Side-chain swaps in a minibinder against a MobA-like NTP transferase domain

The site on this MobA-like NTP transferase domain-containing protein, from Pseudomonadota, poses a mixed chemical problem. Its helices place nonpolar alanine, isoleucine and proline side chains beside glutamine and arginine, and it also takes in a loop and the start of the chain. A binder has to cover nonpolar surface without stranding polar groups away from water. All structures and effects described here are predictions, and none rests on a binding measurement.

Target sequence: MTIGIVIAAAGRGTRFTRAGGSGNKLNALLGNVTVFEQTLSQALASGMPVQVVTRPDNLPVQRVCAAHQIAVTLLASPGLGDSIAAGVAATPRWDGWLIHLADMPFVTPQIFIQTAAALRQYAIARPCFAQRPGHPVGFSAALRAPLCALHGDDGGRSLLHGQQVHLFSVDSADIMQDIDFPSQLSASE

Starting binder, 67 residues: SNPGSLLSDEDLEFFLEQQENRYADADTPAKKANVIKMFEKMLKSFKVSPEDIERYMSRLRKFAKSQ

Predicted structure:
């Protein structure tokens, strides 16, 4: 049973730029590494295989992936659903997928491991803090075909509706914290 | 389960299984050695007890020798 992590990194970070950030937020420094590289490093430390989905024009993300020898799927698509579908389609030998976002650098390897381990018993699993579900979102092999059918901006919400989602409690809001504003880069230190 | 860890015994068994798979799939001796090195570092960072670290490391090293 092979469970892996799909990191959706095809976003342009428009809100970050409008808030006075320069360039793509994924390439902004969070301490010693970029937001994207921190997210990738936490996922890799879980010991699971990683598939990154990004745009052909996002060369900095591609260079970080090459430096870590990480498989990349290139997609010009603007939608999160398109990115998830491409990442799942690129990993036909996996038996489960943790869907994660490239702008969420605070999710720890322990959370990835807990989510993936839950897929041994549950079709869909998510971490939860104070009754609020977060990321990553785990899907078992039963969800392969519907994941591959995602498109546009549907980030899997349609798959969660009407499904029994296993929630496990964690003690930190890190599972919900993304980077959208430049001020978050200094506060995170 | 380990005190002060978010990971249950079942989570740690899954984590060991993933490291065994990474070791088997690594295509150079340096990559294989790094799997073992990083596993111990990560168990320490997860605040796994010294007794459990030794047990899991022994199991991974035995798996590695069987390859």
């Amino acid at each position: 049973m092979t469970i892996g992590i799909v990191i959706a990194a095809a976003g342009r970070g428009t809100r970050f730029t409008r808030a006075g950030g320069s360039g793509n937020k994924l390439n902004a420094l969070l301490g010693n590494v970029t937001v994207f590289e921190q997210t990738l490093s936490q996922a890799l430390a879980s010991g699971m295989p990683v598939q990154v989905v990004t745009r052909p024009d996002n060369l900095p993300v591609q260079r970080v992936c090459a430096a870590h020898q990480i498989a990349v799927t290139l997609l010009a698509s603007p939608g999160l659903g398109d990115s998830i579908a491409a990442g799942v389609a690129a990993t036909p030998r996996w038996d489960g997928w943790l869907i994660h976002l490239a702008d969420m650098p605070f999710v720890t390897p322990q959370i990835f491991i807990q989510t993936a381990a839950a897929l041994r018993q549950y079709a869909i699993a998510r971490p939860c803090f104070a009754q609020r579900p977060g990321h990553p979102v785990g899907f078992s092999a039963a969800l392969r075909a519907p994941l591959c059918a995602l498109h546009g901006d549907d980030g899997g919400r349609s798959l969660l509706h009407g499904q029994q989602v296993h929630l496990f409690s964690v003690d930190s809001a890190d599972i919900m914290q993304d980077i959208d504003f430049p001020s978050q880069l200094s506060a995170s230190e | 389960s380990n005190p002060g860890s978010l990971l249950s015994d079942e989570d740690l068994e899954f984590f060991l299984e993933q490291q065994e798979n990474r070791y088997a799939d690594a295509d150079t001796p340096a990559k294989k050695a790094n799997v073992i090195k990083m596993f111990e570092k990560m168990l320490k960072s997860f605040k796994v007890s010294p007794e459990d670290i030794e047990r899991y490391m022994s199991r991974l090293r035995k798996f590695a020798k069987s390859q």

In the starting model, the binder's loop residues L6 and L7 lie along target Q110 and Q114. Binder helix 1 presents F14, F15, Q18 and R22, and helix 2 sets M42 and F46 against target P109. Every swap is in the binder. Each mutant is made from, and compared with, the best design so far, called the reference.

1. With F46Y, the binder likely ranks far below the reference. Binder F46 rests against target P109, Q110 and I113, whereas the mutant has no reliably modelled binding position. Tyrosine adds only a hydroxyl, which suggests that this largely nonpolar spot accommodates extra polarity or length poorly.

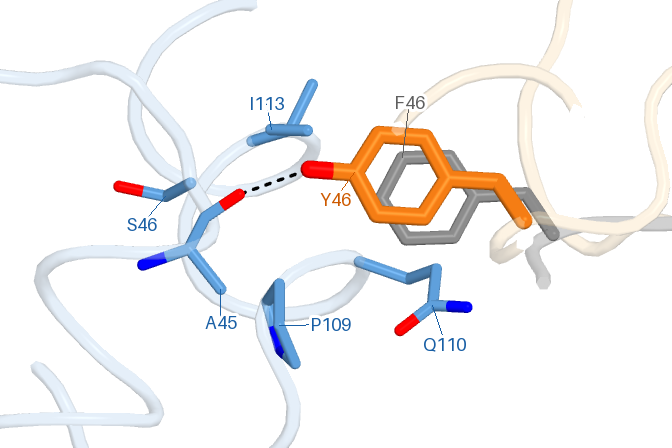
Binder swap F46Y near target P109, Q110 and I113, with the old side chain in gray, the new one in orange and target residues in blue. Here and below, any dashes link polar atoms that lie close in one sampled model; a bond that most other predictions lack is treated as absent in the text.

2. E17Y/F46H is expected to lower affinity sharply. Binder E17 only grazes target M1, while F46 covers target P109, Q110 and I113. The mutant cannot be placed with confidence. A smaller, more polar histidine ring may cover that surface poorly, but its effect is not separated from that of E17Y.

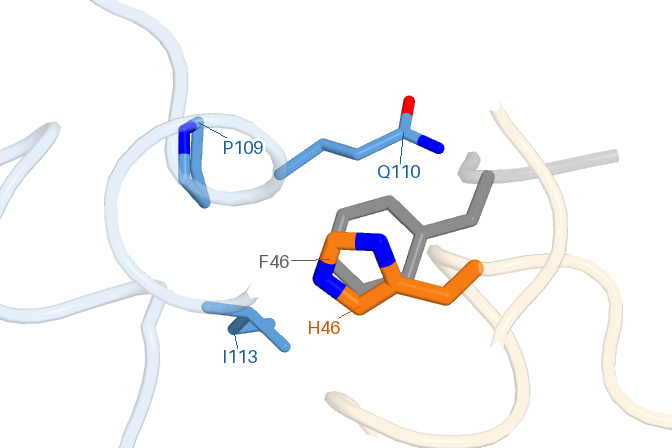
Binder swap F46H beside target P109, Q110 and I113.

3. With F14M/S45F in place, predicted binding is much weaker than for the reference. Binder F14 sits among target I3, M48, A116 and A117, and S45 merely brushes target Q110. No dependable complex emerges. Losing a rigid ring at the first position or adding bulk at the second could be responsible.

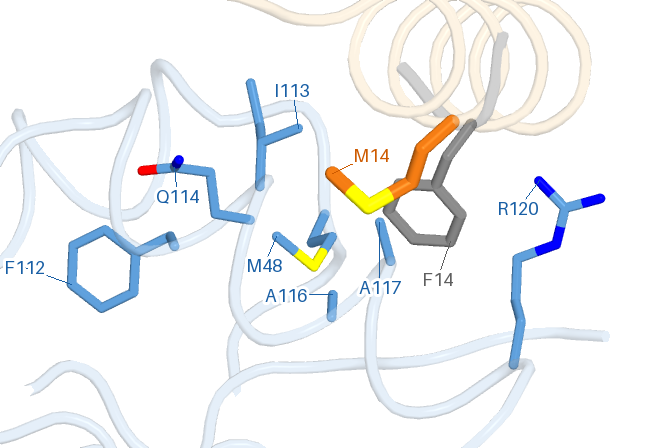
Binder swap F14M, overlaid on the reference pose, near target M48, A116, A117 and R120.

4. Mutant F14Y/Q18M shows a large computed loss in affinity. It adds a hydroxyl to the binder ring facing target I3, A116 and A117, and removes the amide of binder Q18, which lies against target M48. Its binding geometry is uncertain, and neither swap can be singled out.

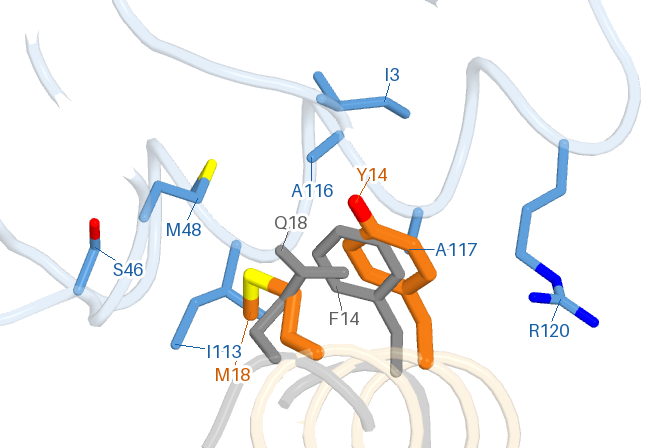
Binder swaps F14Y/Q18M with target I3, M48, A116 and A117.

5. For R22N, the prediction is a large improvement. Binder R22, on helix 1, leans on target G47, whereas N22 hydrogen-bonds to that residue's backbone. Glycine leaves its backbone accessible, and a short amide plausibly meets it better than a long, charged arginine. Binder E17 also gains a salt bridge to target R120, which may contribute. This mutant becomes the reference.

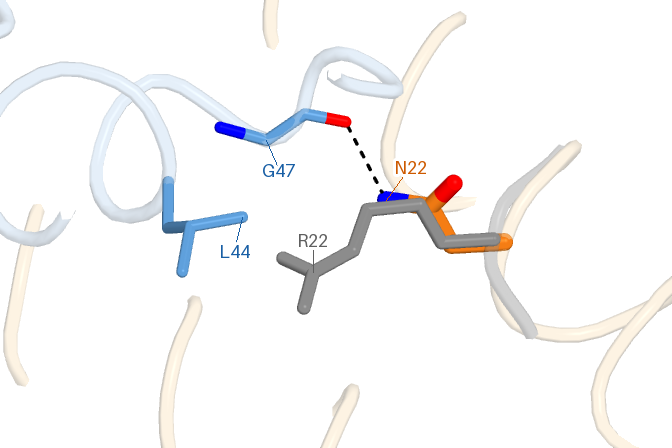
Binder swap R22N beside target L44 and G47.

6. With D11L/N22S, the binder likely falls far behind the reference. Binder D11 contacts target Q114 and N22 bonds to target G47, but the mutant's contacts cannot be assigned reliably. Serine may be too short for the backbone bond, or leucine may suit the polar glutamine poorly.

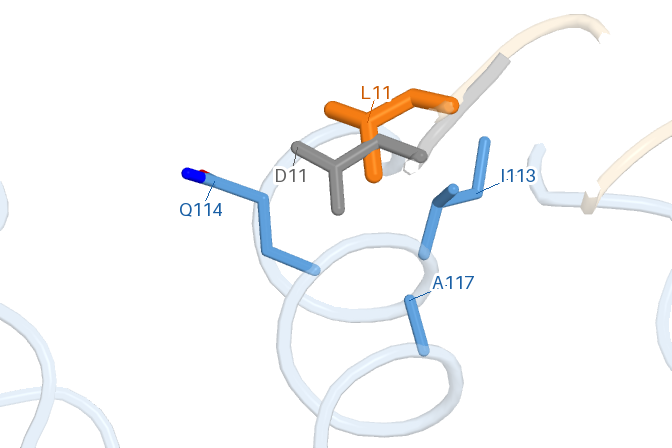
Binder swap D11L near target I113, Q114 and A117.

7. L7Y/E10Y is expected to reduce affinity greatly. Binder L7 fits against target Q110, I113 and Q114, while E10 hardly reaches target Q121. The mutant finds no convincing placement. Crowding by the larger ring at position 7 is one possible cause, though both swaps are involved.

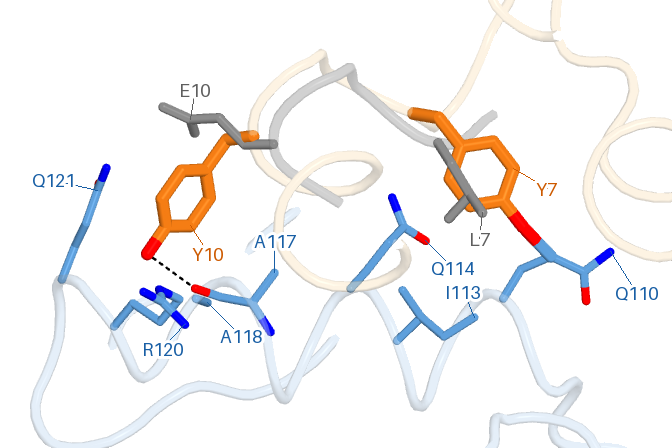
Binder swaps L7Y/E10Y along target Q110, I113, Q114 and Q121.

8. With F46L in place, modelled binding is far weaker. Binder L46 still meets target Q110 and I113 but no longer reaches P109, and the binder shifts. Binder L7, D11 and F14 lose target Q110, Q114 and M48, respectively. New contacts, including a hydrogen bond from binder Q18 to the target I3 backbone, do not compensate. Nonpolar character alone thus seems insufficient at position 46 without the reach of the phenyl ring.

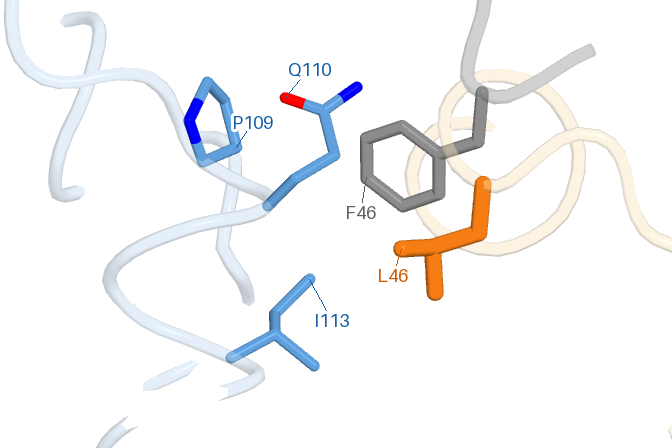
Binder swap F46L against target P109, Q110 and I113.

9. Mutant D11Y/S45L gives a large predicted drop in affinity. Small polar binder residues, D11 against target Q114 and S45 just touching target Q110, both become bulkier and more hydrophobic. With no trustworthy model of the complex, the contacts do not identify the cause.

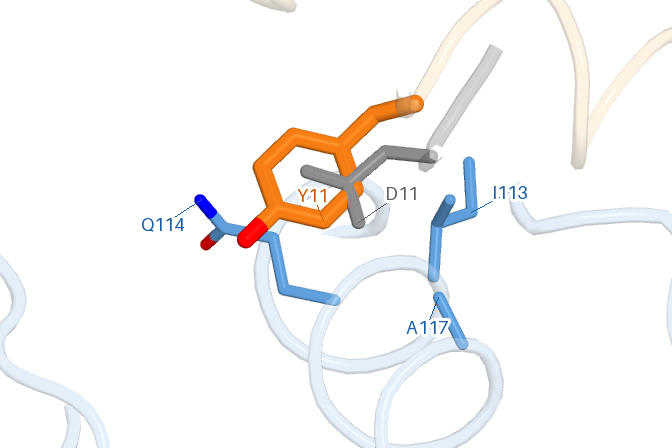
Binder swap D11Y near target I113, Q114 and A117.

10. The computed result for M42W/F46Q is a major setback. In the reference, binder M42 lies on target A45 and P109, and F46 on target P109, Q110 and I113. The mutant has no well-defined docking position. A bulky indole, a polar amide or both may disrupt this nonpolar packing by helix 2.

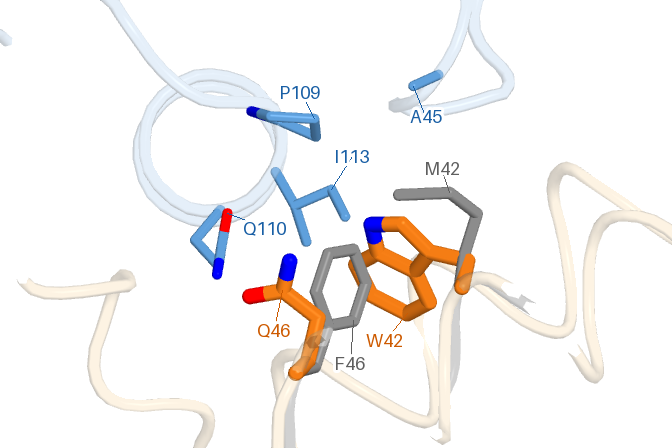
Binder swaps M42W/F46Q, overlaid on the reference pose, with target A45, P109, Q110 and I113.

11. With F46Y, now on the N22 background, the binder again likely ranks far below the reference. Binder Y46 retains target P109, Q110 and I113 and hydrogen-bonds to the target A45 backbone, while binder E10 gains a bond to target Q121. However, binder F15 loses target S46, and binder M42 loses target P109. Accommodating the hydroxyl appears to cost more in nearby packing than the new hydrogen bonds return.

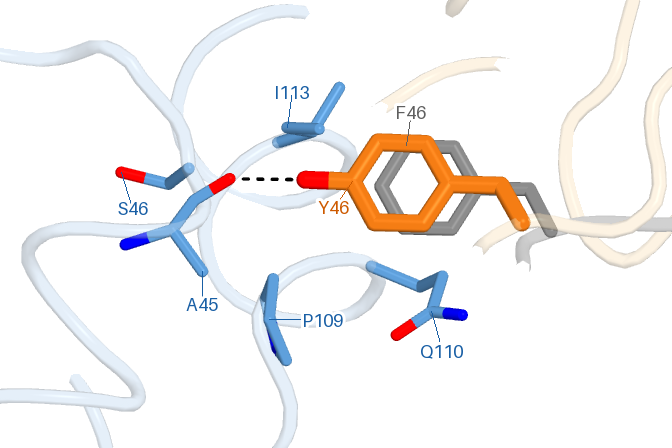
Binder swap F46Y with target A45, S46, P109, Q110 and I113.

12. F39M/S45Q is expected to raise affinity. Binder position 39 has no persistent target contact with either side chain, and position 45 trades a faint contact with target Q110 for one with A45. Elsewhere, binder Q18 gains hydrogen bonds to the backbone of target M1 and I3, and binder Q19 to that of target G47. Binder L7, F14 and F15 lose target Q114, M48 and I113, respectively. The benefit may therefore be indirect, through helix 1, and cannot be assigned to either swap. Both enter the reference.

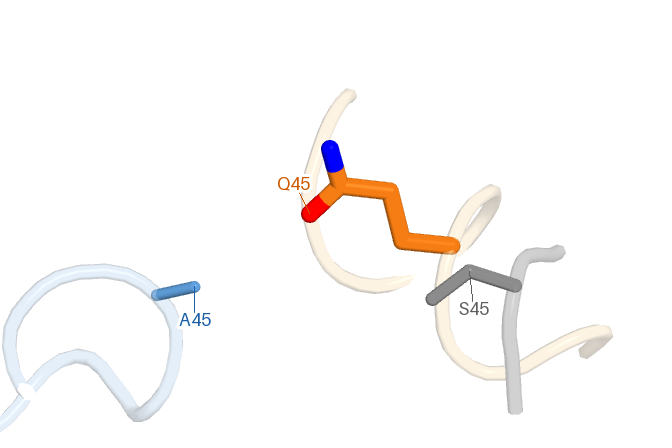
Binder swap S45Q beside target A45.

13. With K65A in place, predicted binding is about the same as for the reference. Neither lysine nor alanine at this position on binder helix 3 keeps contact with the target, consistent with the lack of effect. The swap is not retained.

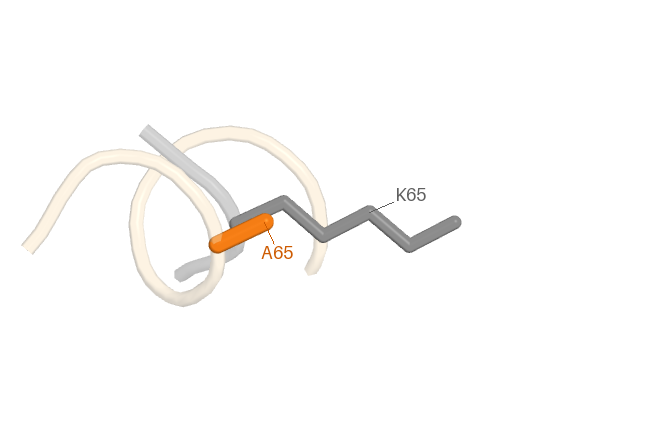
Binder swap K65A, with no target residue near enough to be drawn.

14. Mutant F14I/N22D shows a steep computed loss in affinity. Binder F14 now contacts target I3, A116, A117 and R120, and N22 bonds to the target G47 backbone. The mutant's placement is unresolved. Branched isoleucine may cover less surface than the ring, and charged aspartate lacks asparagine's hydrogen-bond donor, so either swap could matter.

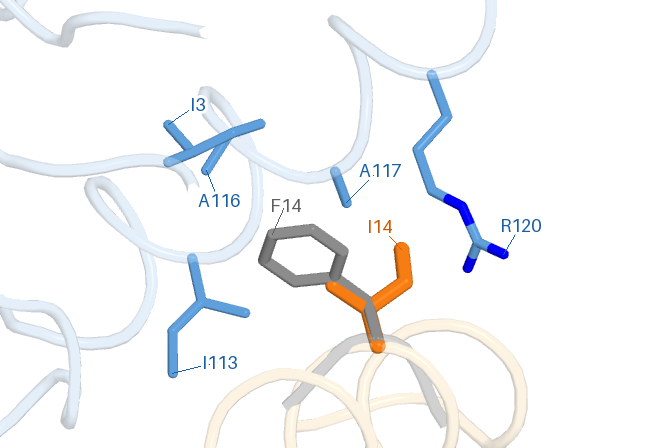
Binder swap F14I, overlaid on the reference pose, near target I3, A116, A117 and R120.

15. For Q45S/E51K, the prediction is an improvement. Binder position 45 returns to serine, and its glancing contact moves from target A45 back to Q110. Position 51, on binder helix 3, makes no lasting target contact before or after the charge reversal. Binder F15 regains target I113, but the contacts otherwise explain little. Both swaps are carried forward.

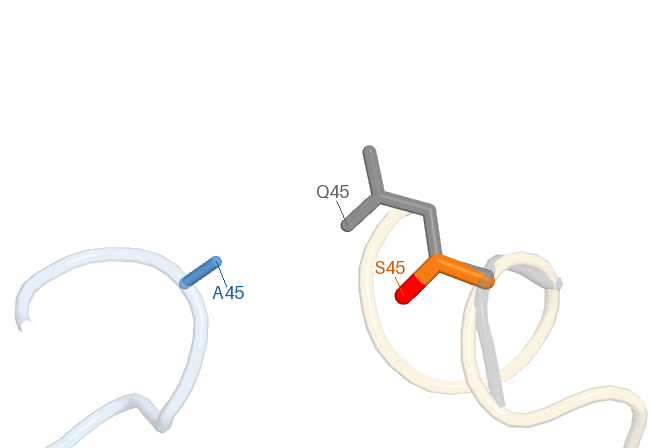
Binder swap Q45S beside target A45.

16. With F14W, the binder likely ranks far beneath the reference. Binder W14 keeps target A116, A117 and R120 but loses I3, and the binder moves. Binder L6 and L7 leave target Q110, and L7 also exchanges target I113 for Q114. Binder D11 gains contact with target A117 and a salt bridge to R120. The larger indole seems to displace the binder at the expense of its loop packing.

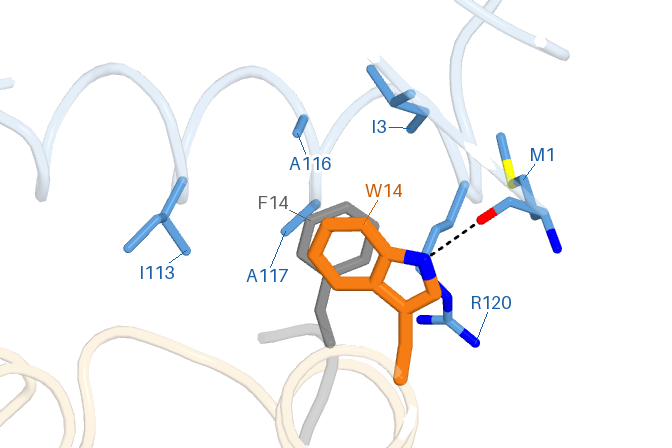
Binder swap F14W among target I3, A116, A117 and R120.

17. L7V/Q18F is expected to weaken affinity severely. Binder L7 rests on target Q110 and I113, and Q18 bonds to the backbone of target M1 and I3. No reliable arrangement is found for the mutant. Phenylalanine's side chain cannot make those bonds and valine has less reach than leucine, so both may contribute.

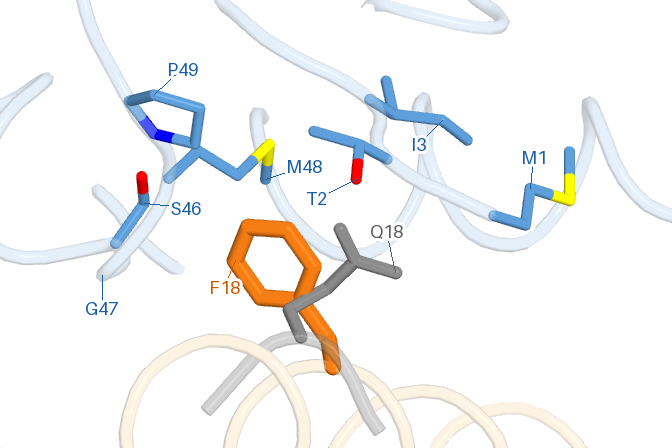
Binder swap Q18F near target M1, I3, G47 and M48.

18. With F14M/Q18M in place, modelled binding is much weaker. Binder M14 keeps target I3, A117 and R120 but loses A116. Binder M18 lies against target M48, giving up the backbone bonds to target M1 and I3. Binder F46 gains target P109, while binder L6 loses target Q110. Flexible methionines apparently cannot replace the ring and the amide together, although their separate costs are unknown.

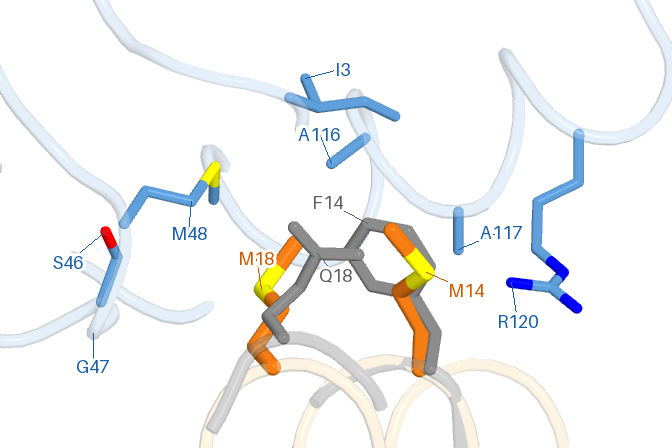
Binder swaps F14M/Q18M with target I3, M48, A116, A117 and R120.

The best design overall is mutant 15, which differs from the start by R22N/F39M/E51K. It is predicted to bind far better than the starting binder, and its interface is modelled with confidence.

Final sequence: SNPGSLLSDEDLEFFLEQQENNYADADTPAKKANVIKMMEKMLKSFKVSPKDIERYMSRLRKFAKSQ

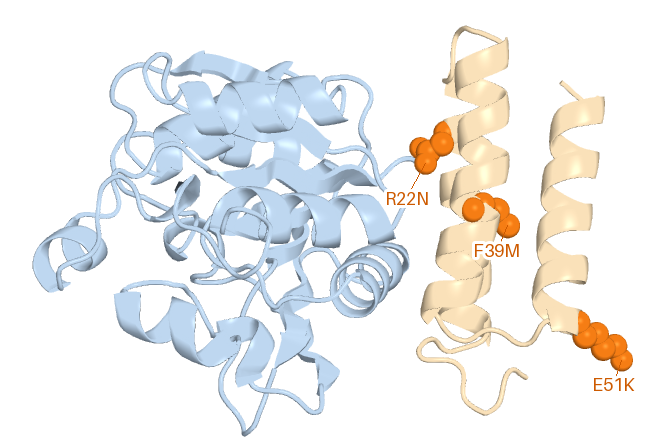
The final complex, with the target in pale blue, the binder in pale orange and side chains that differ from the start as orange spheres.

For this target, the predictions favor closely fitted nonpolar side chains combined with neutral amides that bond to backbone. Phenylalanine is preferred at binder position 14, against target I3, A116, A117 and R120, and at position 46, against target Q110 and I113. Binder L6, L7 and F15 extend the packing over the Q110 and I113 patch, with binder D11 on target Q114 and binder M42 on target A45 and G47. Among the amides, binder Q18 bonds to the backbone of target M1 and I3, N21 to that of target M1, and Q19 and N22 to that of target G47. Asparagine at position 22 has the clearest support, since its gain comes from a single swap. Binder M39 and K51 accompany predicted gains without steady target contact, and their individual roles are unresolved.

The predictions disfavor tyrosine or leucine at binder position 46 and tryptophan at position 14, even where new hydrogen bonds or a salt bridge appear. Less directly, because the evidence comes from paired swaps, they also argue against other replacements for F14 or F46, against removing the amide of Q18 or N22, against resizing L7, and against bulky hydrophobic residues at binder positions 11 and 45.